Mutational analysis of a nanobody modelled against bacterial dihydrofolate reductase

Target, a bacterial dihydrofolate reductase: MLLPESDLPHASILVAMTRDRLIGTGTSLPWHLPEDLALFRRLTLGNTVIMGHNTFRSIGSPLAGRANIVLSRTITELEGVLVCHSFAESLGVARELGKPLFFIGGAEVYRQALPVVDTLHISWVKGTFRGDRYFPEIDFGGWQEREVCEFNGFRYVRYQQVTQHIS

Starting binder, a 119-residue nanobody (VHH): QVKLQESGGGLVQPGESLTLSCAVSVRLENIFGLGWYRQAPGKQREMVASIFSSGRMYYLDSVKGRFTVSRDNTKNTVKLQMNSLKPEDTAIYYCNAILNDDGDLTIYWGQGTQVTVSS

The predicted pose of the binder on its target:
Amino acid sequence: MLLPESDLPHASILVAMTRDRLIGTGTSLPWHLPEDLALFRRLTLGNTVIMGHNTFRSIGSPLAGRANIVLSRTITELEGVLVCHSFAESLGVARELGKPLFFIGGAEVYRQALPVVDTLHISWVKGTFRGDRYFPEIDFGGWQEREVCEFNGFRYVRYQQVTQHIS
Amino acid sequence: QVKLQESGGGLVQPGESLTLSCAVSVRLENIFGLGWYRQAPGKQREMVASIFSSGRMYYLDSVKGRFTVSRDNTKNTVKLQMNSLKPEDTAIYYCNAILNDDGDLTIYWGQGTQVTVSS
């Protein structure tokens, strides 16, 4: 069930991936990009983050200064986070928190988030890496680049969903 | 620091009603989310019904129209009215409180109360 657009706070996907959409290996990242970590913190601080359990394990602890929501079918409690057992439950809580909302992985969370976000924050990681976790296929034809910044090891792009209706 | 005490569970026949009650040890005005989760044998725990500080309510789709969550600020209680109970509602029901201190979430659970709907 998707929430009405007018009720959900501003919602974004935040992801670092290679040109072929690699996002990681199990519970880890094959790269080290300190400027991407700094950008991630700057964008999410004071806001809500929703992630899957494998992403939480990769991070290792709750992200300080942010409301942490972890999606899991099997975990009932984790210190410092709210565990939600469905995507719909997590959106309900995020709406009530009322802060900008960031989906921060993994692949299943991104897949469920794509229909509900209007903004993509993509760090396009340079180089070749090995891994087995991929961002879902997406048609970028419905998205417009709004901001581009070059960093050491990645190119950050903010995409906005194209508004189609001029009635 | 928040203590939650459930009551009102039991064994009922299909179609009957139960009211669960949860006594909360702190004033309800400071609670971000207050409500009920359940866990059936072999299944994951799920949010059933909650009242948020905004006054807005969440209900699991399978209980909408049958369950009603409410709070009584005078008695510091939250209640779950469960009507038209079905065998599928059999579970341990947990009172739950979520406190939000500027993004720092603290979650409290009661010990649970069994609801059994016989066939």

The site comprises a target helix running from Glu89 to Leu97, strand residues including Ala67 and Leu82, and nearby loops. In the starting complex, the binder's CDR1 and CDR2 face the helix, CDR3 lies against the strands, and framework residues reach target Arg73, Thr76, His85 and Glu89. Residues are numbered sequentially along each chain, not by an antibody scheme. All structures and outcomes here are computed predictions, and no binding was measured. Each trial modifies the running best, initially the starting binder.

Trial 1. Y58E+D104I changes two binder residues with marginal contacts: Tyr58 in CDR2 grazes target Glu89, and Asp104 in CDR3 grazes target Gly65. Relative to the running best, the pair is predicted to bind far better, and it is carried forward. Glu58 packs against target Gly92 and forms a salt bridge with Arg95, while Ile104 makes no lasting contact. The pose shifts, bringing binder Phe32, Tyr37 and Phe52 onto target Val93, Glu89 and Gly92, respectively, while binder Gln44 and Arg56 lose their packing on target His85 and Glu96. The new charge pair plausibly helps, but neither mutation is tested alone.

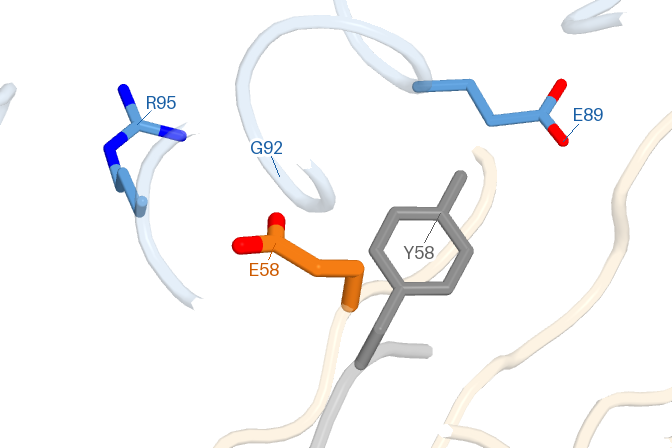
Y58E beside target Glu89, Gly92 and Arg95, with the old side chain gray, the new one orange and target residues blue. Here and below, any dashes link polar atoms that lie close in one sampled model; the text follows the consensus of the predictions, so the two can differ.

Trial 2. S53A+S54G replaces two CDR2 serines that hydrogen-bond to target Glu96. Per the model, it probably lowers affinity sharply, and it is discarded. No reliable pose emerges. Both hydroxyls are gone, which likely deprives the target carboxylate of partners, although their separate contributions are unknown.

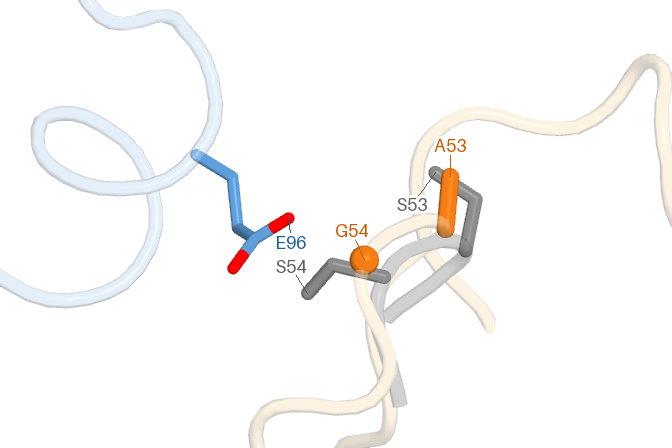
S53A and S54G beside target Glu96.

Trial 3. I107Y alters a CDR3 residue that packs against target Leu82. With this mutation, the binder appears in the model to bind much less tightly, so Ile107 stays. The complex is no longer predicted with confidence. A broad, rigid ring may fit poorly against this part of the strand.

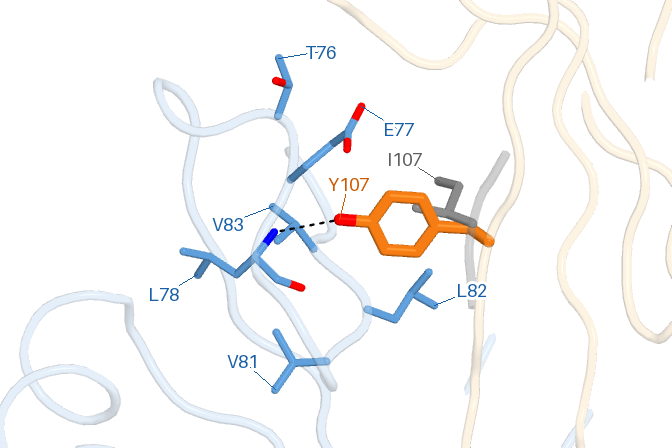
I107Y among target residues including Thr76, Leu82 and Val83.

Trial 4. N100K replaces a CDR3 asparagine that only brushes target Leu97. Relative to the running best, predicted binding is about the same, and the mutation is not adopted here. Lys100 packs against that leucine, presumably through its methylene groups, but the extra contact brings no evident benefit.

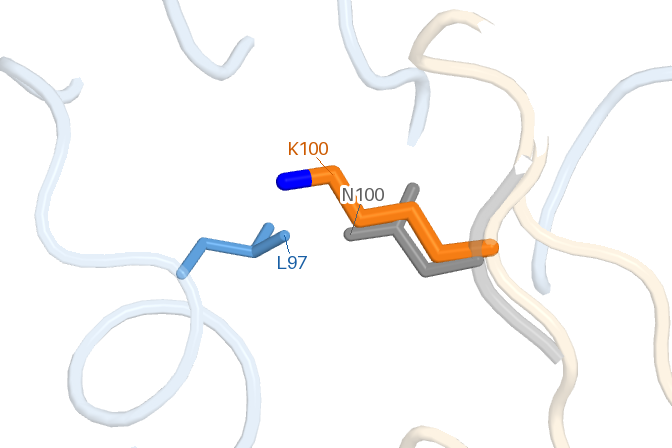
N100K beside target Leu97.

Trial 5. F32M+F52Y+L105Y changes three hydrophobic binder residues. Phe32 in CDR1 rests on target Val93, Glu96 and Leu97, Phe52 in CDR2 on Gly92, Val93 and Glu96, and Leu105 in CDR3 on Leu82 and Leu97. Per the model, the combination probably reduces affinity greatly, and it is dropped. The binder has no dependable placement. Reshaping so much of the nonpolar contact may spoil the fit, but no single mutation can be blamed.

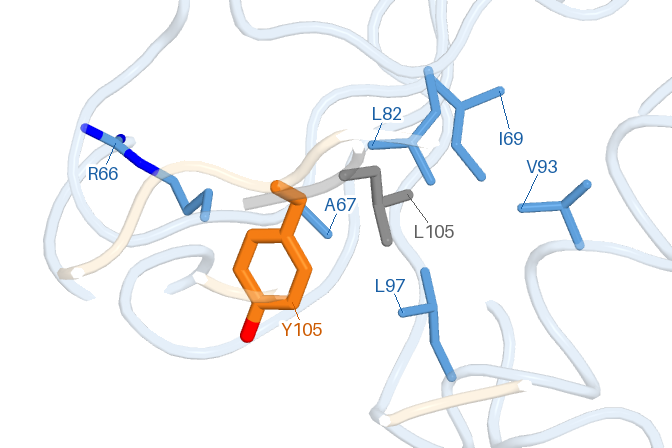
L105Y among target residues including Leu82, Val93 and Leu97.

Trial 6. F52T replaces the binder ring that covers target Gly92, Val93 and Glu96. With it, the modelled binder appears to hold the target far less tightly, and Phe52 is retained. No convincing complex forms. Glycine leaves a flat patch on a helix, which an aromatic ring can cover and a short threonine probably cannot.

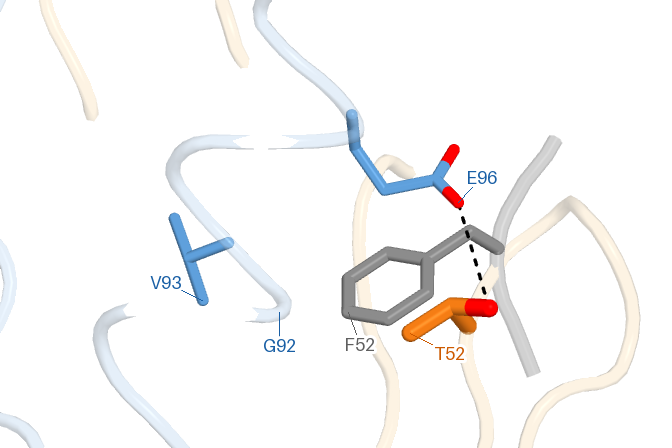
F52T beside target Gly92, Val93 and Glu96.

Trial 7. S53Y+S54F+I98Y puts aromatic residues in place of the two binder serines bonded to target Glu96 and of CDR3 Ile98, which packs on target Leu82. Relative to the running best, the variant is predicted to bind far worse and is set aside. Its pose is unresolved. Lost hydrogen bonds and crowding by three rings are both possible causes.

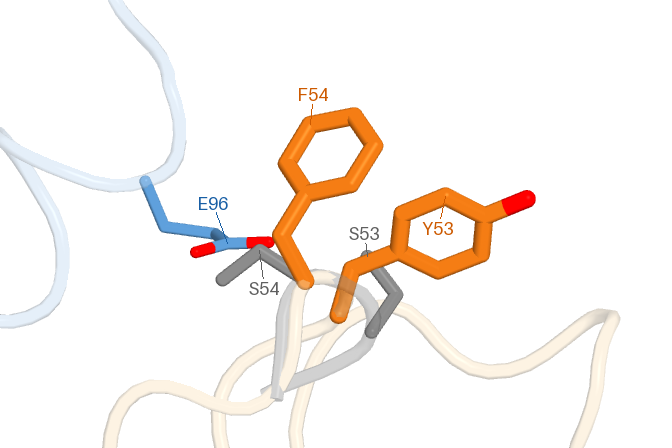
S53Y and S54F near target Glu96, with the variant superimposed on the earlier design's pose.

Trial 8. F52I+S54A+L105V shrinks three binder side chains: Phe52 on the target helix, Ser54 at target Glu96, and Leu105 against target Leu82 and Leu97. Per the model, affinity probably falls steeply, and the running best stands. No pose is well supported. The variant gives up a ring, a hydroxyl and some hydrophobic reach at once, and any of these could matter.

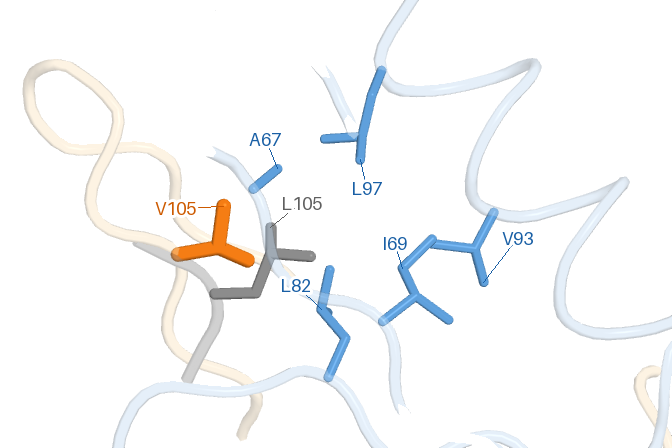
L105V among target residues including Leu82, Val93 and Leu97.

Trial 9. S54A+R56L+E58D alters the polar face of CDR2. Binder Ser54 hydrogen-bonds to target Glu96, Arg56 forms a salt bridge with Glu96 and packs on Arg95, and Glu58 touches Gly92 and pairs with Arg95. With these mutations, predicted binding appears much weaker, and none is kept. The model cannot place the binder confidently. Two partners of target Glu96 are removed, and the shorter aspartate may also struggle to reach Arg95.

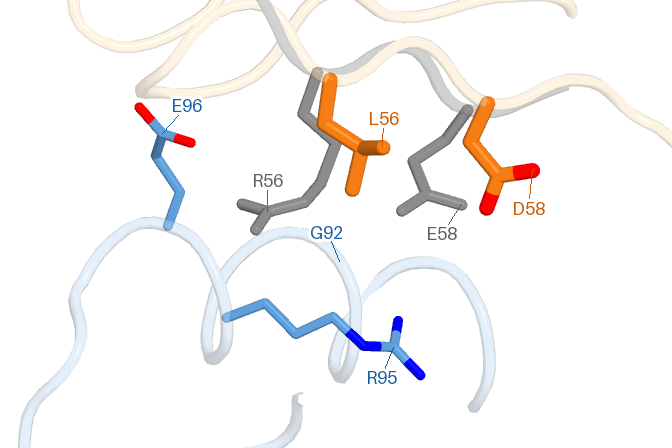
R56L and E58D near target Gly92, Arg95 and Glu96, with the variant superimposed on the earlier design's pose.

Trial 10. G103L adds a side chain to a CDR3 glycine that lightly touches target Arg66 and Ala67. Relative to the running best, it is predicted to bind far better, and it becomes the new running best. Leu103 packs against target Gly46, Arg66 and Ala67. Because this is the only change, the gain belongs to it, most likely because leucine covers surface that glycine leaves exposed.

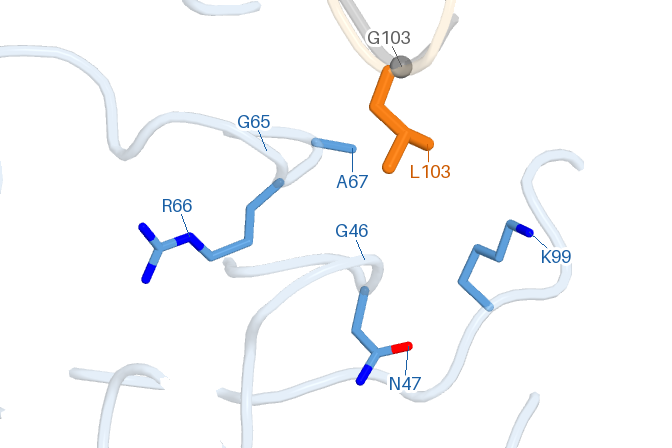
G103L among target residues including Gly46, Arg66 and Ala67.

Trial 11. E29S changes a CDR1 glutamate with no persistent target contact. Per the model, it probably leaves affinity about where it was, and it is not carried forward. Ser29 also stays clear of the target, which likely explains why losing the charge matters so little.

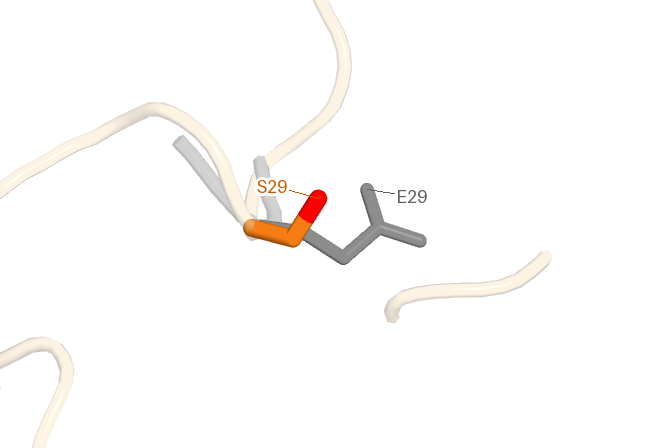
E29S, with no target residue close enough to be drawn.

Trial 12. F52R+S53N+E58D changes binder Phe52, which lies on target Gly92, Val93 and Glu96, Ser53, which bonds to Glu96, and Glu58, which pairs with Arg95. With this set, the binder is expected to bind much less tightly, and the set is rejected. No trustworthy pose is found. Losing the aromatic ring could suffice, given trial 6, but the other two mutations may contribute.

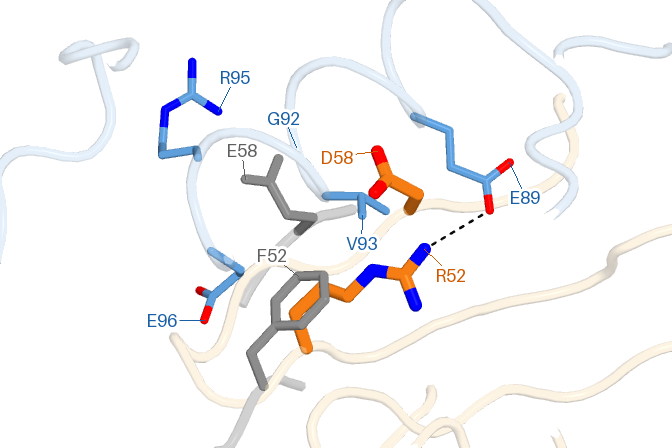
F52R and E58D near target residues including Gly92, Val93, Arg95 and Glu96.

Trial 13. F32Y+S53L+I107Y alters the binder's Phe32 on target Val93, Glu96 and Leu97, its Ser53 bonded to Glu96, and its Ile107 on Leu82. Relative to the running best, computed binding is far worse, and the variant is discarded. The binding geometry becomes uncertain. I107Y has a similar effect alone in trial 3, so little can be concluded about the other two.

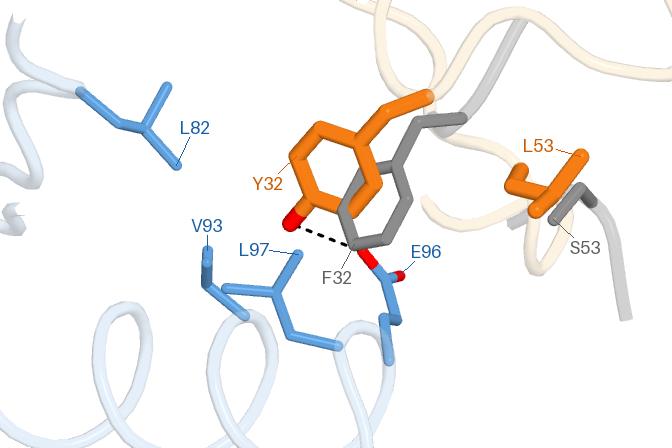
F32Y and S53L near target Leu82, Val93, Glu96 and Leu97.

Trial 14. F52I places a branched aliphatic side chain where the binder's phenylalanine meets target Gly92, Val93 and Glu96. Per the model, it probably weakens affinity severely, so Phe52 remains. Again no reliable pose results. Together with F52T, this suggests that hydrophobicity alone is insufficient and that the helix favors a flat ring.

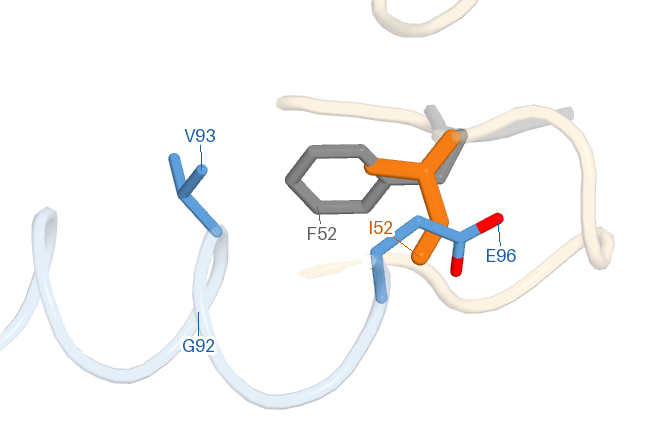
F52I near target Gly92, Val93 and Glu96, with the variant superimposed on the earlier design's pose.

Trial 15. L28I+N100K+I107R changes binder Leu28 in CDR1, which has no stable contact, Asn100, which grazes target Leu97, and Ile107, which packs on target Leu82. With these, the binder appears in the model to bind more tightly, and all three enter the running best. Ile28 remains out of contact, and Lys100 packs on target Leu97. Arg107 keeps the contact with target Leu82 while adding a hydrogen bond to the Val83 backbone and a salt bridge with Glu89. Binder Tyr37 and Leu103 also gain packing on target His85 and Gly65, respectively. Arginine, flexible where tyrosine is rigid, is a plausible source of the gain, since N100K alone is neutral, but it is not isolated.

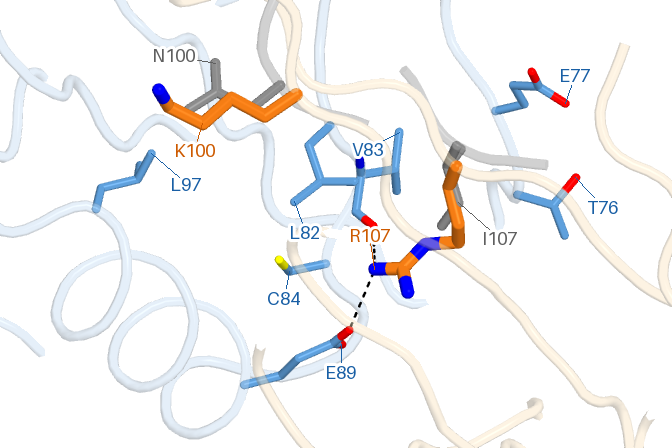
N100K and I107R near target residues including Leu82, Val83, Glu89 and Leu97.

Trial 16. F52Y+R56Q+Y59L changes three CDR2 residues. Phe52 covers target Gly92, Val93 and Glu96, Arg56 packs against the like-charged target Arg95, and Tyr59 has no regular contact. Relative to the running best, predicted binding is essentially unchanged, and the set is not adopted. Tyr52 preserves the same three contacts, consistent with a preference for an aromatic ring. Gln56 still packs on target Arg95 and hydrogen-bonds to the Gly92 backbone, while Leu59 stays away. Removing the like-charge pairing yields no net gain in this combination.

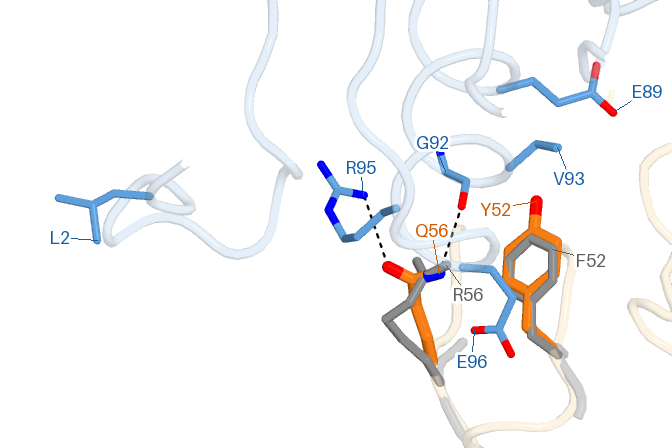
F52Y and R56Q near target residues including Gly92, Val93, Arg95 and Glu96.

Trial 17. Y59F+L103M changes the binder's noncontacting Tyr59 and its Leu103, which packs on target Gly46, Gly65, Arg66 and Ala67. Per the model, the pair probably has little effect on affinity, and the running best is unchanged. Phe59 makes no steady contact, and Met103 touches the same target residues as leucine. Either nonpolar side chain seems able to cover this patch.

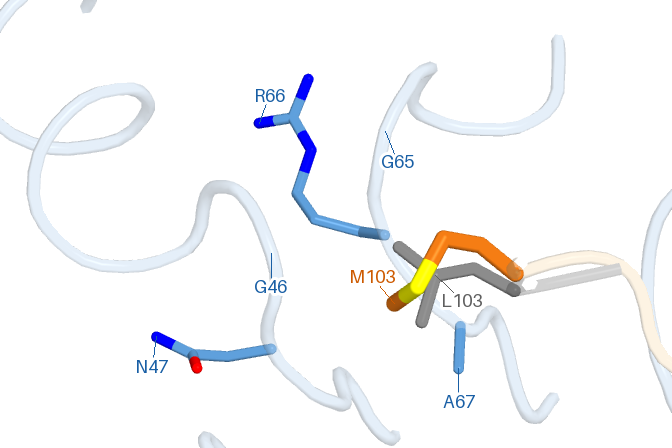
L103M among target residues including Gly46, Gly65, Arg66 and Ala67.

Trial 18. S54R+K100R replaces binder Ser54, which hydrogen-bonds to target Glu96 through both backbone and side chain, and Lys100, which packs on target Leu97. With this pair, the modelled binder appears to bind less tightly, and neither mutation is kept. Arg54 retains the backbone bond, packs and forms a salt bridge with target Glu96, and bonds to the backbones of Arg95 and Glu96. Arg100 still packs on target Leu97 but approaches the positive target Lys99. That repulsion, or the loss of the compact serine, may outweigh the added bonds, but the contacts do not settle the cause.

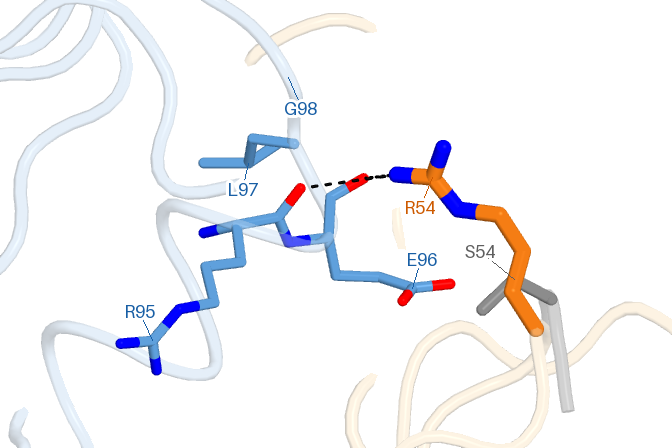
S54R beside target Arg95, Glu96, Leu97 and Gly98.

The overall best is the design from trial 15, which carries L28I+Y58E+N100K+G103L+D104I+I107R. It has a confidently modelled interface and is predicted to bind far better than the starting binder.

Final sequence: QVKLQESGGGLVQPGESLTLSCAVSVRIENIFGLGWYRQAPGKQREMVASIFSSGRMEYLDSVKGRFTVSRDNTKNTVKLQMNSLKPEDTAIYYCNAILKDDLILTRYWGQGTQVTVSS

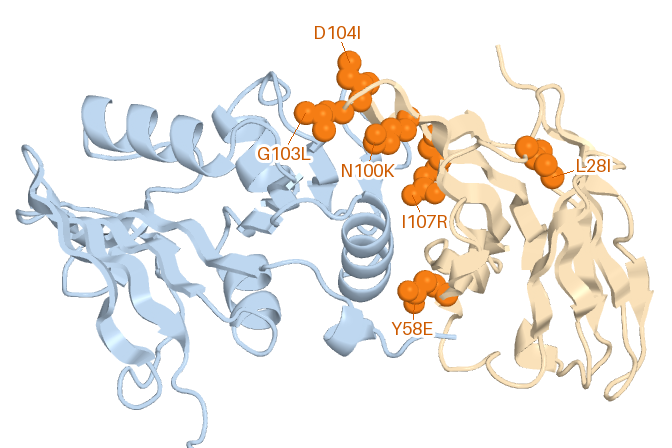
The final complex, with the target pale blue, the binder pale orange and side chains that differ from the start as orange spheres.

For this target, the predictions most clearly favor two features of the binder: an aromatic ring at position 52 over target Gly92 and Val93, and a sizeable nonpolar residue, leucine or methionine, at 103 against the patch around target Gly46 and Ala67. Evidence from combined mutations also supports small hydroxyl side chains at binder 53 and 54 for target Glu96, glutamate at 58 for target Arg95, and arginine at 107 spanning target Leu82, Val83 and Glu89. Binder Phe32, Ile98 and Leu105 supply the hydrophobic packing across target Leu82, Val93 and Leu97 and are best left in place, although none is tested singly.

The predictions disfavor threonine or isoleucine at binder position 52, tyrosine at 107, and changing several core contacts at once. The substitutions tried at the noncontacting positions 29 and 59 bring no apparent gain, and additional contacts, as with Lys100 or Arg54, do not by themselves ensure tighter predicted binding.